The target was a PapB/FocB family fimbrial expression transcriptional regulator from Escherichia coli, with the sequence MDDYVSVCWVEQKIKDGFIPGEMTDTHFNLLVALTTIYSEKVILALRLYLVDGYPRKDACERYNVSPGYFSVCLNRLDRTYRTARVLADYYFQV

The starting binder was a nanobody, with the sequence QVQLVESGGGLVQAGGSLRLSCAASGSISSALMTGWYRQAPGKQRELVAAIFFKGITVYADSVKGRFTLSRDNAKNTVYLQMNSLKPEDTAVYYCNVLGGGNYWGQGTQVTVSS

In silico complex, binder last:
Amino acid sequence: MDDYVSVCWVEQKIKDGFIPGEMTDTHFNLLVALTTIYSEKVILALRLYLVDGYPRKDACERYNVSPGYFSVCLNRLDRTYRTARVLADYYFQV
Amino acid sequence: QVQLVESGGGLVQAGGSLRLSCAASGSISSALMTGWYRQAPGKQRELVAAIFFKGITVYADSVKGRFTLSRDNAKNTVYLQMNSLKPEDTAVYYCNVLGGGNYWGQGTQVTVSS
Repeated sequence: MDDYVSVCWVEQKIKDGFIPGEMTDTHFNLLVALTTIYSEKVILALRLYLVDGYPRKDACERYNVSPGYFSVCLNRLDRTYRTARVLADYYFQV
Repeated sequence: QVQLVESGGGLVQAGGSLRLSCAASGSISSALMTGWYRQAPGKQRELVAAIFFKGITVYADSVKGRFTLSRDNAKNTVYLQMNSLKPEDTAVYYCNVLGGGNYWGQGTQVTVSS
């Protein structure tokens, strides 16, 4: 029951964006490397949220990042993630 | 596979400086990310500083203003200049290169005495 749901769980979470604290450090670094995000403050705030699991309000406040800009950059990461998921189908073999 | 060799660690008094080097066996100029992590006893490994392919550099809050990350593409080497060292900086420092794979060095010990 839960094995198939675990795979679908990841895909369902994409609609709302990412789950705080569930992204590994390497995964985060890969997504950042593929984006056009150039602000150190935003990168650190996103890391605090996605990797370390802090609330997004706290992450934005610590690095003095507007909530609107944080959301724009989080959406860029989400778009990159979704694109990478589709692209991976062309490179990975079972 | 890329081999990474760290050097420059050691014992230093608080307020002192060290320069860590990470020599790669292959080109790092096109790596997606190159940087340094550290792990103190009983703590999780944490990011210290990283350079991304597009040139953006990030530093952990605890080291910003004291540590400087740089890269010499001709020598395939990444450097971490550590100034104004504190006992809290005591850790094993690991070089990390992300690109074509996820490569880690063996680590170099930095010990800052008060």

The site was largely helical, running from the target's Asp25 through Ala33 to a loop bearing Tyr38, and on to Glu40, Ile43 and Tyr63. The nanobody's CDR2 lay along the loop and the helices on either side, while CDR1 and CDR3 met the stretch from Thr26 to Ala33. Framework residues added polar contacts. Both chains are numbered sequentially, without an antibody numbering scheme. All structures and binding effects here were computed, not measured, and may be mistaken. Each variant was compared with the parent sequence, meaning the best design up to that point.

The CDR3 replacements Leu98→Val and Asn102→Ser together ranked lower than the parent sequence. Leu98 had rested against the target's Thr26, Asn29 and Leu30, and Asn102 had hydrogen-bonded to Thr26. The variant had no reliable pose. Both new side chains were shorter and may have fallen short of the helix, though their effects could not be separated.

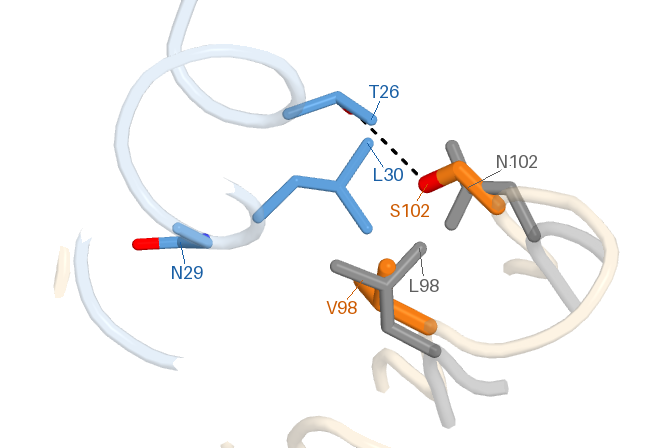
Leu98→Val and Asn102→Ser near the target's Thr26, Asn29 and Leu30, with old side chains in gray, new ones in orange and target residues in blue. Only one of the repeated predictions is pictured each time, with dashes for its possible hydrogen bonds; the discussion ignores those that don't recur across predictions.

Leu98→Arg, made alone, came out behind in the prediction, and its placement was uncertain. A long, charged side chain was probably a poor substitute for leucine against the target's Leu30 and the methyl group of Thr26.

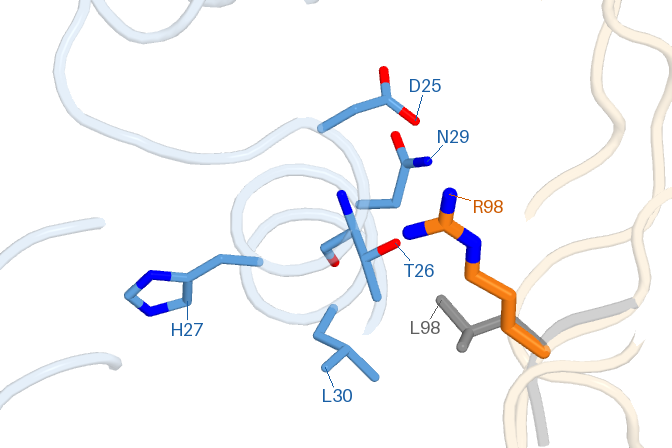
Leu98→Arg laid onto the parent pose, beside the target's Thr26, Asn29 and Leu30.

A variant combining Tyr59→Arg with Asn102→Gly scored below the parent sequence. The binder's Tyr59 had used its backbone to bond with the target's Glu40, which arginine could in principle also do, whereas glycine had no side chain to offer Thr26. Without a dependable pose, the cause remained open.

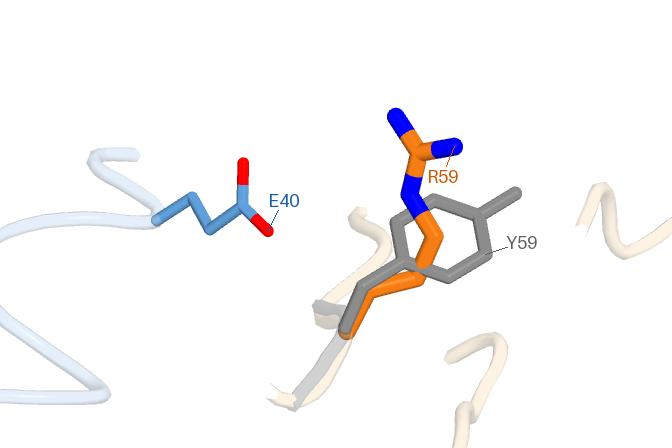
Tyr59→Arg laid onto the parent pose, near the target's Glu40.

With Asn102→Leu, the ranking was essentially unchanged. Leucine traded the hydrogen bond to the target's Thr26 for packing against the same residue, while the binder's Leu98 lost touch with it. That hydrogen bond thus appeared dispensable, at least when a nonpolar contact took its place.

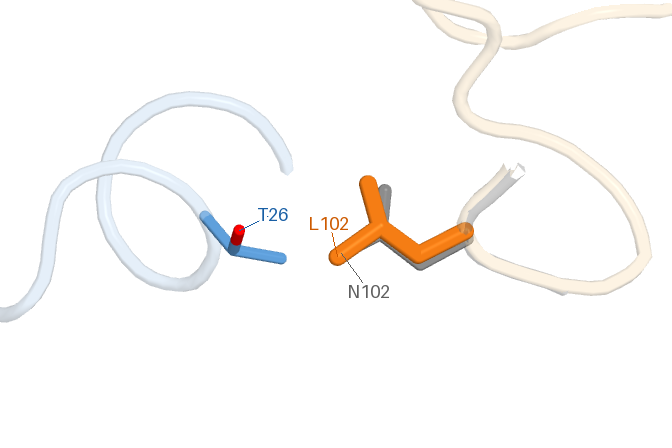
Asn102→Leu beside the target's Thr26.

Val58→Asp and Tyr59→Thr, made together in CDR2, ranked lower and yielded no trustworthy pose. Val58 had lain against the target's Glu40 and Ile43. Aspartate would have put a negative charge next to both a carboxylate and a hydrocarbon side chain, a plausible penalty, although the threonine may also have contributed.

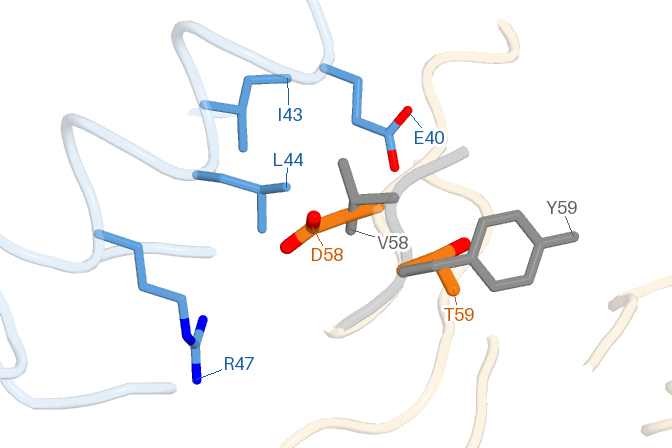
Val58→Asp and Tyr59→Thr laid onto the parent pose, near the target's Glu40, Ile43, Leu44 and Arg47.

The replacement Lys54→Tyr came out behind in the prediction. This CDR2 lysine had hydrogen-bonded to the backbone of the target's Val32, Thr35 and Ile37, bonded to the Thr35 side chain, and leaned on Tyr38. The variant could not be placed with confidence. A broad, rigid ring may have fitted poorly where the helix gave way to the loop.

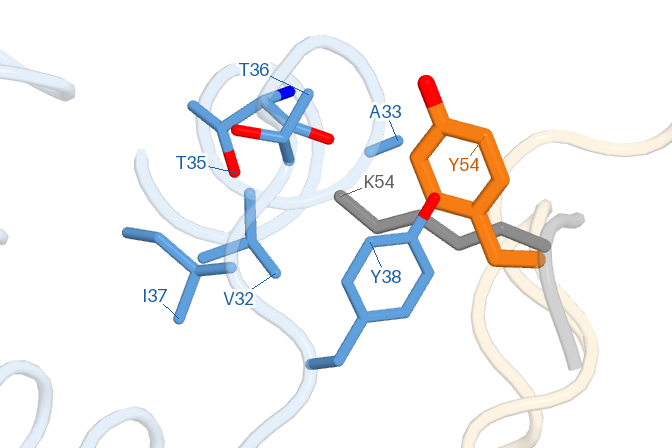
Lys54→Tyr laid onto the parent pose, by the target's Val32, Thr35, Ile37 and Tyr38.

Tyr59→Val scored about level with the parent sequence. The backbone hydrogen bond to the target's Glu40 survived, as suited a contact that did not use the side chain. Elsewhere, the binder's Val58 gained a contact with the target's Leu44, and its Leu32 lost one with Ala33.

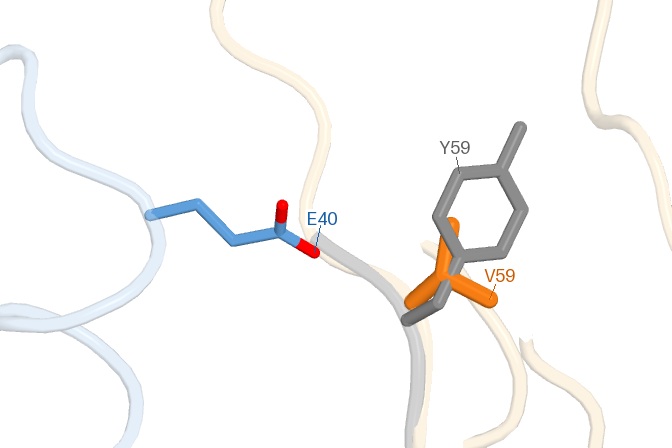
Tyr59→Val near the target's Glu40.

Pairing Phe52→Trp with Val58→Asp gave a variant that scored below the parent sequence and had no well-defined pose. The binder's Phe52 had covered the target's Asn29, Val32 and Ala33, where a larger ring might have been crowded. However, aspartate again stood where valine had met Glu40 and Ile43, so the loss could not be assigned to tryptophan.

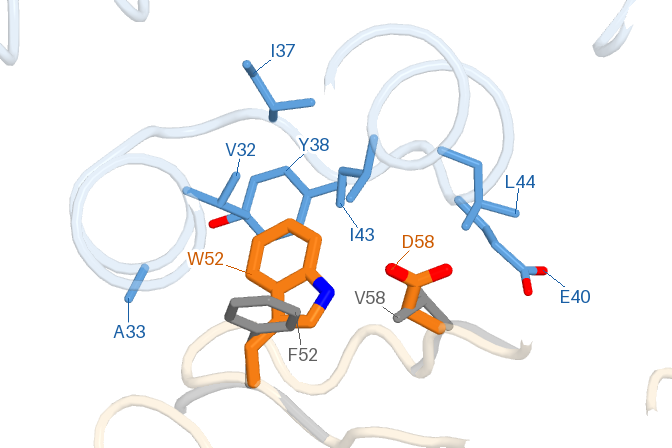
Phe52→Trp and Val58→Asp laid onto the parent pose, near the target's Val32, Ala33, Glu40 and Ile43.

On its own, Phe52→Val ranked lower, with the binder's position left in doubt. Valine was still hydrophobic, but it probably lacked the reach and flat surface with which phenylalanine had spanned the target's Asn29, Val32 and Ala33.

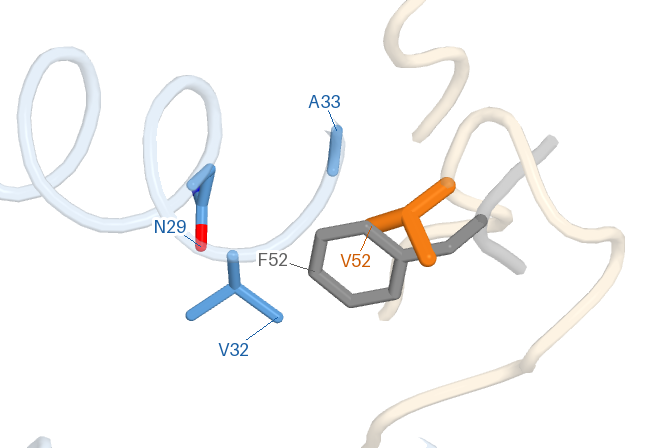
Phe52→Val opposite the target's Asn29, Val32 and Ala33.

Lys54→Gln fell behind in the prediction and gave no reliable pose. Glutamine could still donate hydrogen bonds, but that was evidently not enough here to replace lysine's bonds to the target's backbone around Thr35. The contacts did not reveal why.

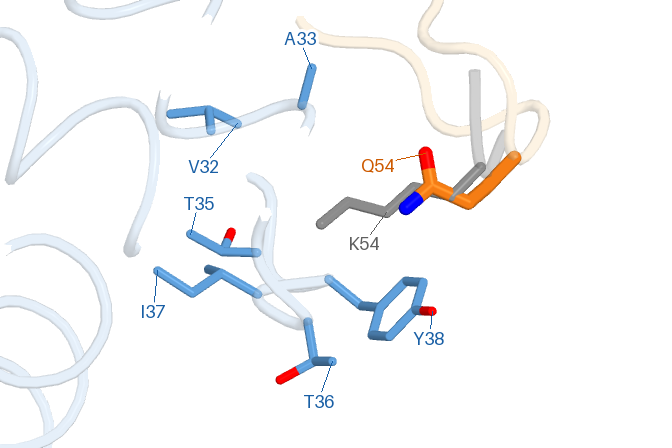
Lys54→Gln laid onto the parent pose, by the target's Val32, Thr35, Ile37 and Tyr38.

Lys54→Arg together with Val58→Thr ranked much the same as the parent sequence. Of lysine's hydrogen bonds, arginine kept only that to the backbone of the target's Thr35, but it packed against Thr35, Thr36 and Tyr38. Threonine, close to valine in shape, preserved the contacts with Glu40 and Ile43.

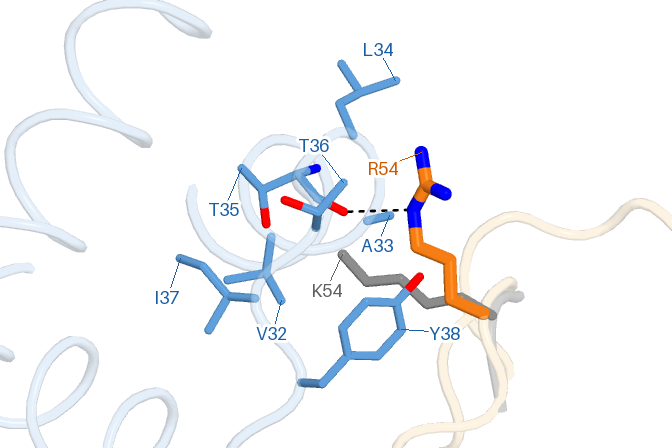
Lys54→Arg beside the target's Thr35, Thr36, Ile37 and Tyr38.

Tyr59→Asn came out neither ahead nor behind. Like valine, asparagine retained the backbone bond to the target's Glu40. That such different side chains served equally well suggested that this binder position worked mainly through its main chain.

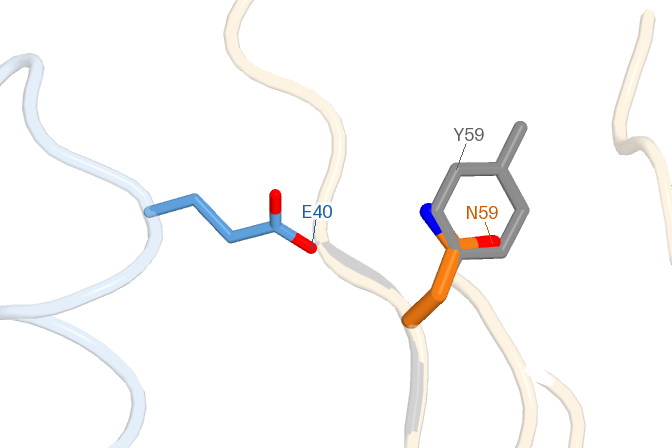
Tyr59→Asn near the target's Glu40.

The CDR1 replacement Met33→Phe ranked higher, and the variant became the parent sequence. Phenylalanine lay against the target's Asn29, as methionine had. Nearby, the binder's Phe52 gained a contact with the target's Ile43, while Leu98 lost its contact with Asn29. The stiffer, flatter side chain may have covered Asn29 better and helped to seat its neighbours.

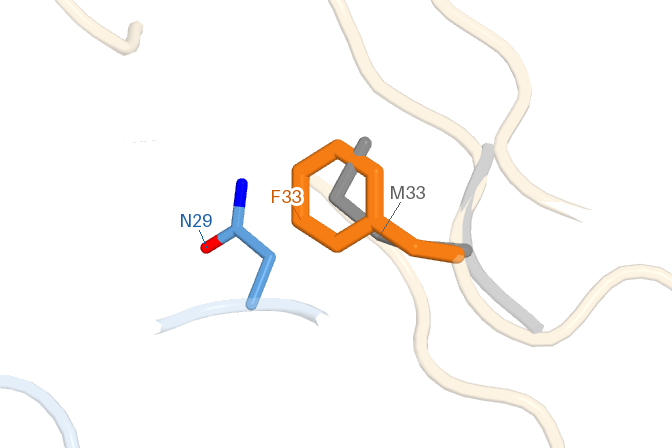
Met33→Phe against the target's Asn29.

Ile56→Thr and Val58→Ile together scored above this parent sequence, and both were carried forward. At binder position 56, threonine kept the packing on the target's Tyr38 and added a hydrogen bond to its backbone. At position 58, the longer isoleucine held Glu40 and Ile43 and also reached Leu44. A polar group at the loop and more hydrocarbon on the helix were both plausible gains, but neither was tested alone.

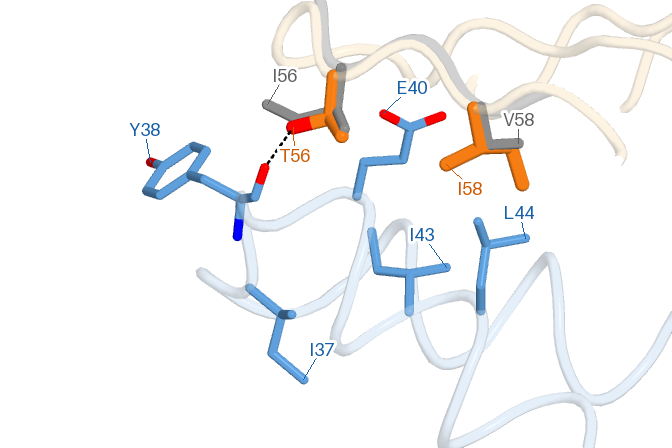
Ile56→Thr and Val58→Ile beside the target's Tyr38, Glu40, Ile43 and Leu44.

Phe52→Tyr with Thr57→Lys left the ranking about where it was. Tyrosine kept the ring's contacts with the target's Asn29, Val32, Ala33 and Ile43 and added a hydrogen bond to Asn29. Lysine, like threonine before it, only grazed Glu40. The binder's Lys54 also recovered bonds to the target's backbone at Val32 and Ile37, which the parent had lacked. These extra hydrogen bonds brought no net predicted benefit, and the parent sequence was retained.

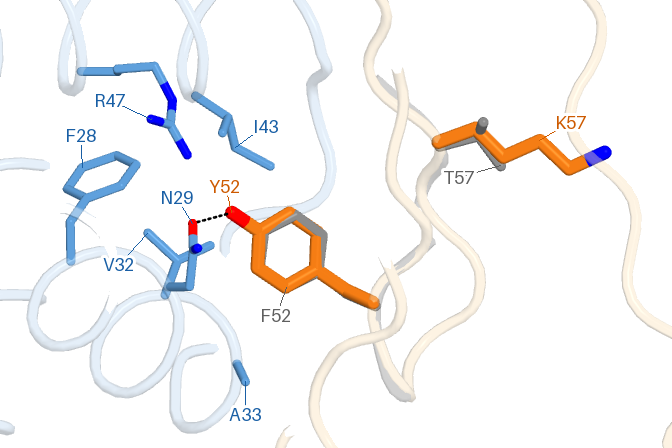
Phe52→Tyr and Thr57→Lys, shown with the target's Asn29, Val32, Ala33 and Ile43.

The variant bearing Leu32→Met and Phe52→Leu came out far behind in the prediction and lacked a credible pose. The binder's Leu32 had only brushed the target's Leu30 and Ala33, whereas Phe52 had stretched from Asn29 to Ile43. Given the earlier result with valine, loss of the aromatic ring was the likelier cause, though methionine could not be excluded.

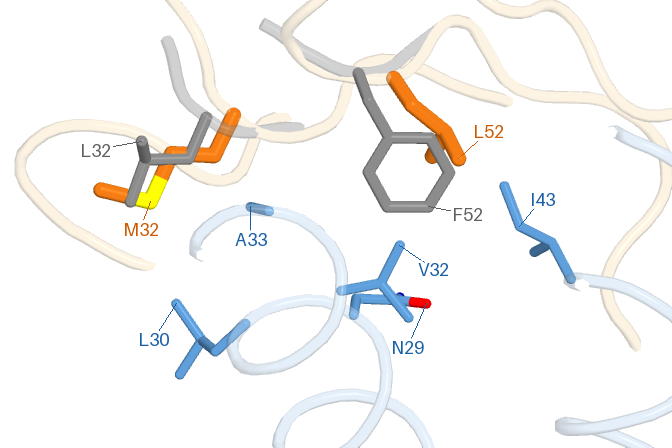
Leu32→Met and Phe52→Leu near the target's Asn29, Leu30, Val32, Ala33 and Ile43.

Phe53→Ile combined with Lys54→Asn ranked higher and supplied the next parent sequence. Phe53 had made no lasting contact with the target, and isoleucine touched Ala33 only lightly. Asparagine bonded to the backbone of the target's Ile37, where lysine had bonded to that of Thr35, and stayed against Tyr38. The binder's Leu32 regained its packing on Ala33, while Thr56 lost its bond to the Tyr38 backbone. These exchanges did not clearly explain the gain, and neither replacement could be credited alone.

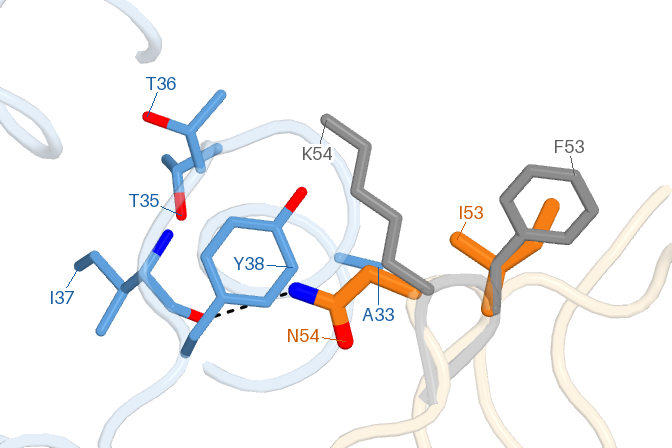
Phe53→Ile and Lys54→Asn near the target's Ala33, Thr35, Ile37 and Tyr38.

Asn54→Gly scored on a par with the parent sequence, which kept its asparagine. Glycine gave up the bond to the target's Ile37 and made only slight contact with Tyr38, but the binder's Thr56 recovered its bond to the Tyr38 backbone. In this setting a side chain at position 54 appeared optional, perhaps because one bond to the loop could stand in for another.

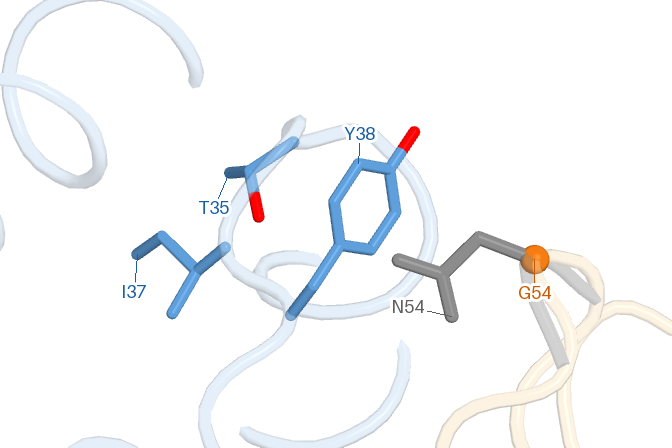
Asn54→Gly beside the target's Thr35, Ile37 and Tyr38.

Ile58→Tyr ranked far lower, and no convincing pose was found. Isoleucine had fitted against the target's Glu40, Ile43 and Leu44. Since valine and threonine had also been accommodated, the tyrosine ring was probably too large for a spot suited to compact, branched side chains.

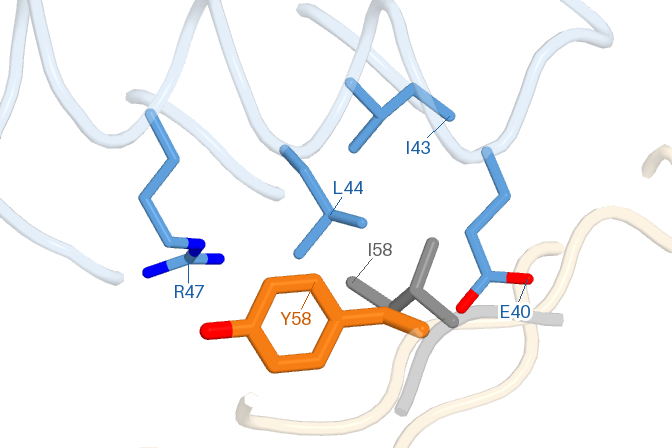
Ile58→Tyr near the target's Glu40, Ile43, Leu44 and Arg47.

The best design overall carried Met33→Phe, Phe53→Ile, Lys54→Asn, Ile56→Thr and Val58→Ile. It ranked far higher than the starting nanobody, and its interface was predicted with moderate confidence. Its sequence was QVQLVESGGGLVQAGGSLRLSCAASGSISSALFTGWYRQAPGKQRELVAAIFINGTTIYADSVKGRFTLSRDNAKNTVYLQMNSLKPEDTAVYYCNVLGGGNYWGQGTQVTVSS

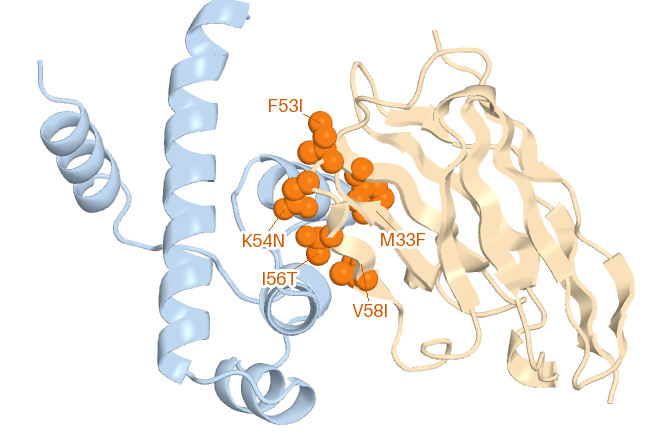
The whole final complex, with the target in pale blue, the binder in pale orange and the side chains that differ from the start as orange spheres.

Against this target, the predictions favored close packing on the helices. Binder position 52 did best with a phenylalanine or tyrosine ring across the target's Asn29, Val32, Ala33 and Ile43, and position 33 did better with phenylalanine than methionine on Asn29. Position 58 suited a compact, branched residue against Glu40, Ile43 and Leu44, with isoleucine in the best design. Leucine at position 98, on Thr26 and Leu30, was not bettered.

At the target's loop, the favored design placed the small polar Asn54 and Thr56 against Tyr38, with Ile53 alongside, although no particular hydrogen bond there appeared essential. Binder positions 59 and 102 allowed some freedom, the former because it met Glu40 through its backbone. The framework contacts were present in the final model but were never varied: the binder's Tyr37 bonded to the target's Asp25 and Asn29, its Leu47 lay on Arg47, its Asp61 met Arg62 and Tyr63, and its Lys64 formed a salt bridge with Glu40.

The predictions argued against valine at binder position 52, tyrosine at 58, arginine at 98 and, in the starting background, tyrosine or glutamine at 54. Leucine at 52 and aspartate at 58 also looked best avoided, though each was tried only alongside another replacement.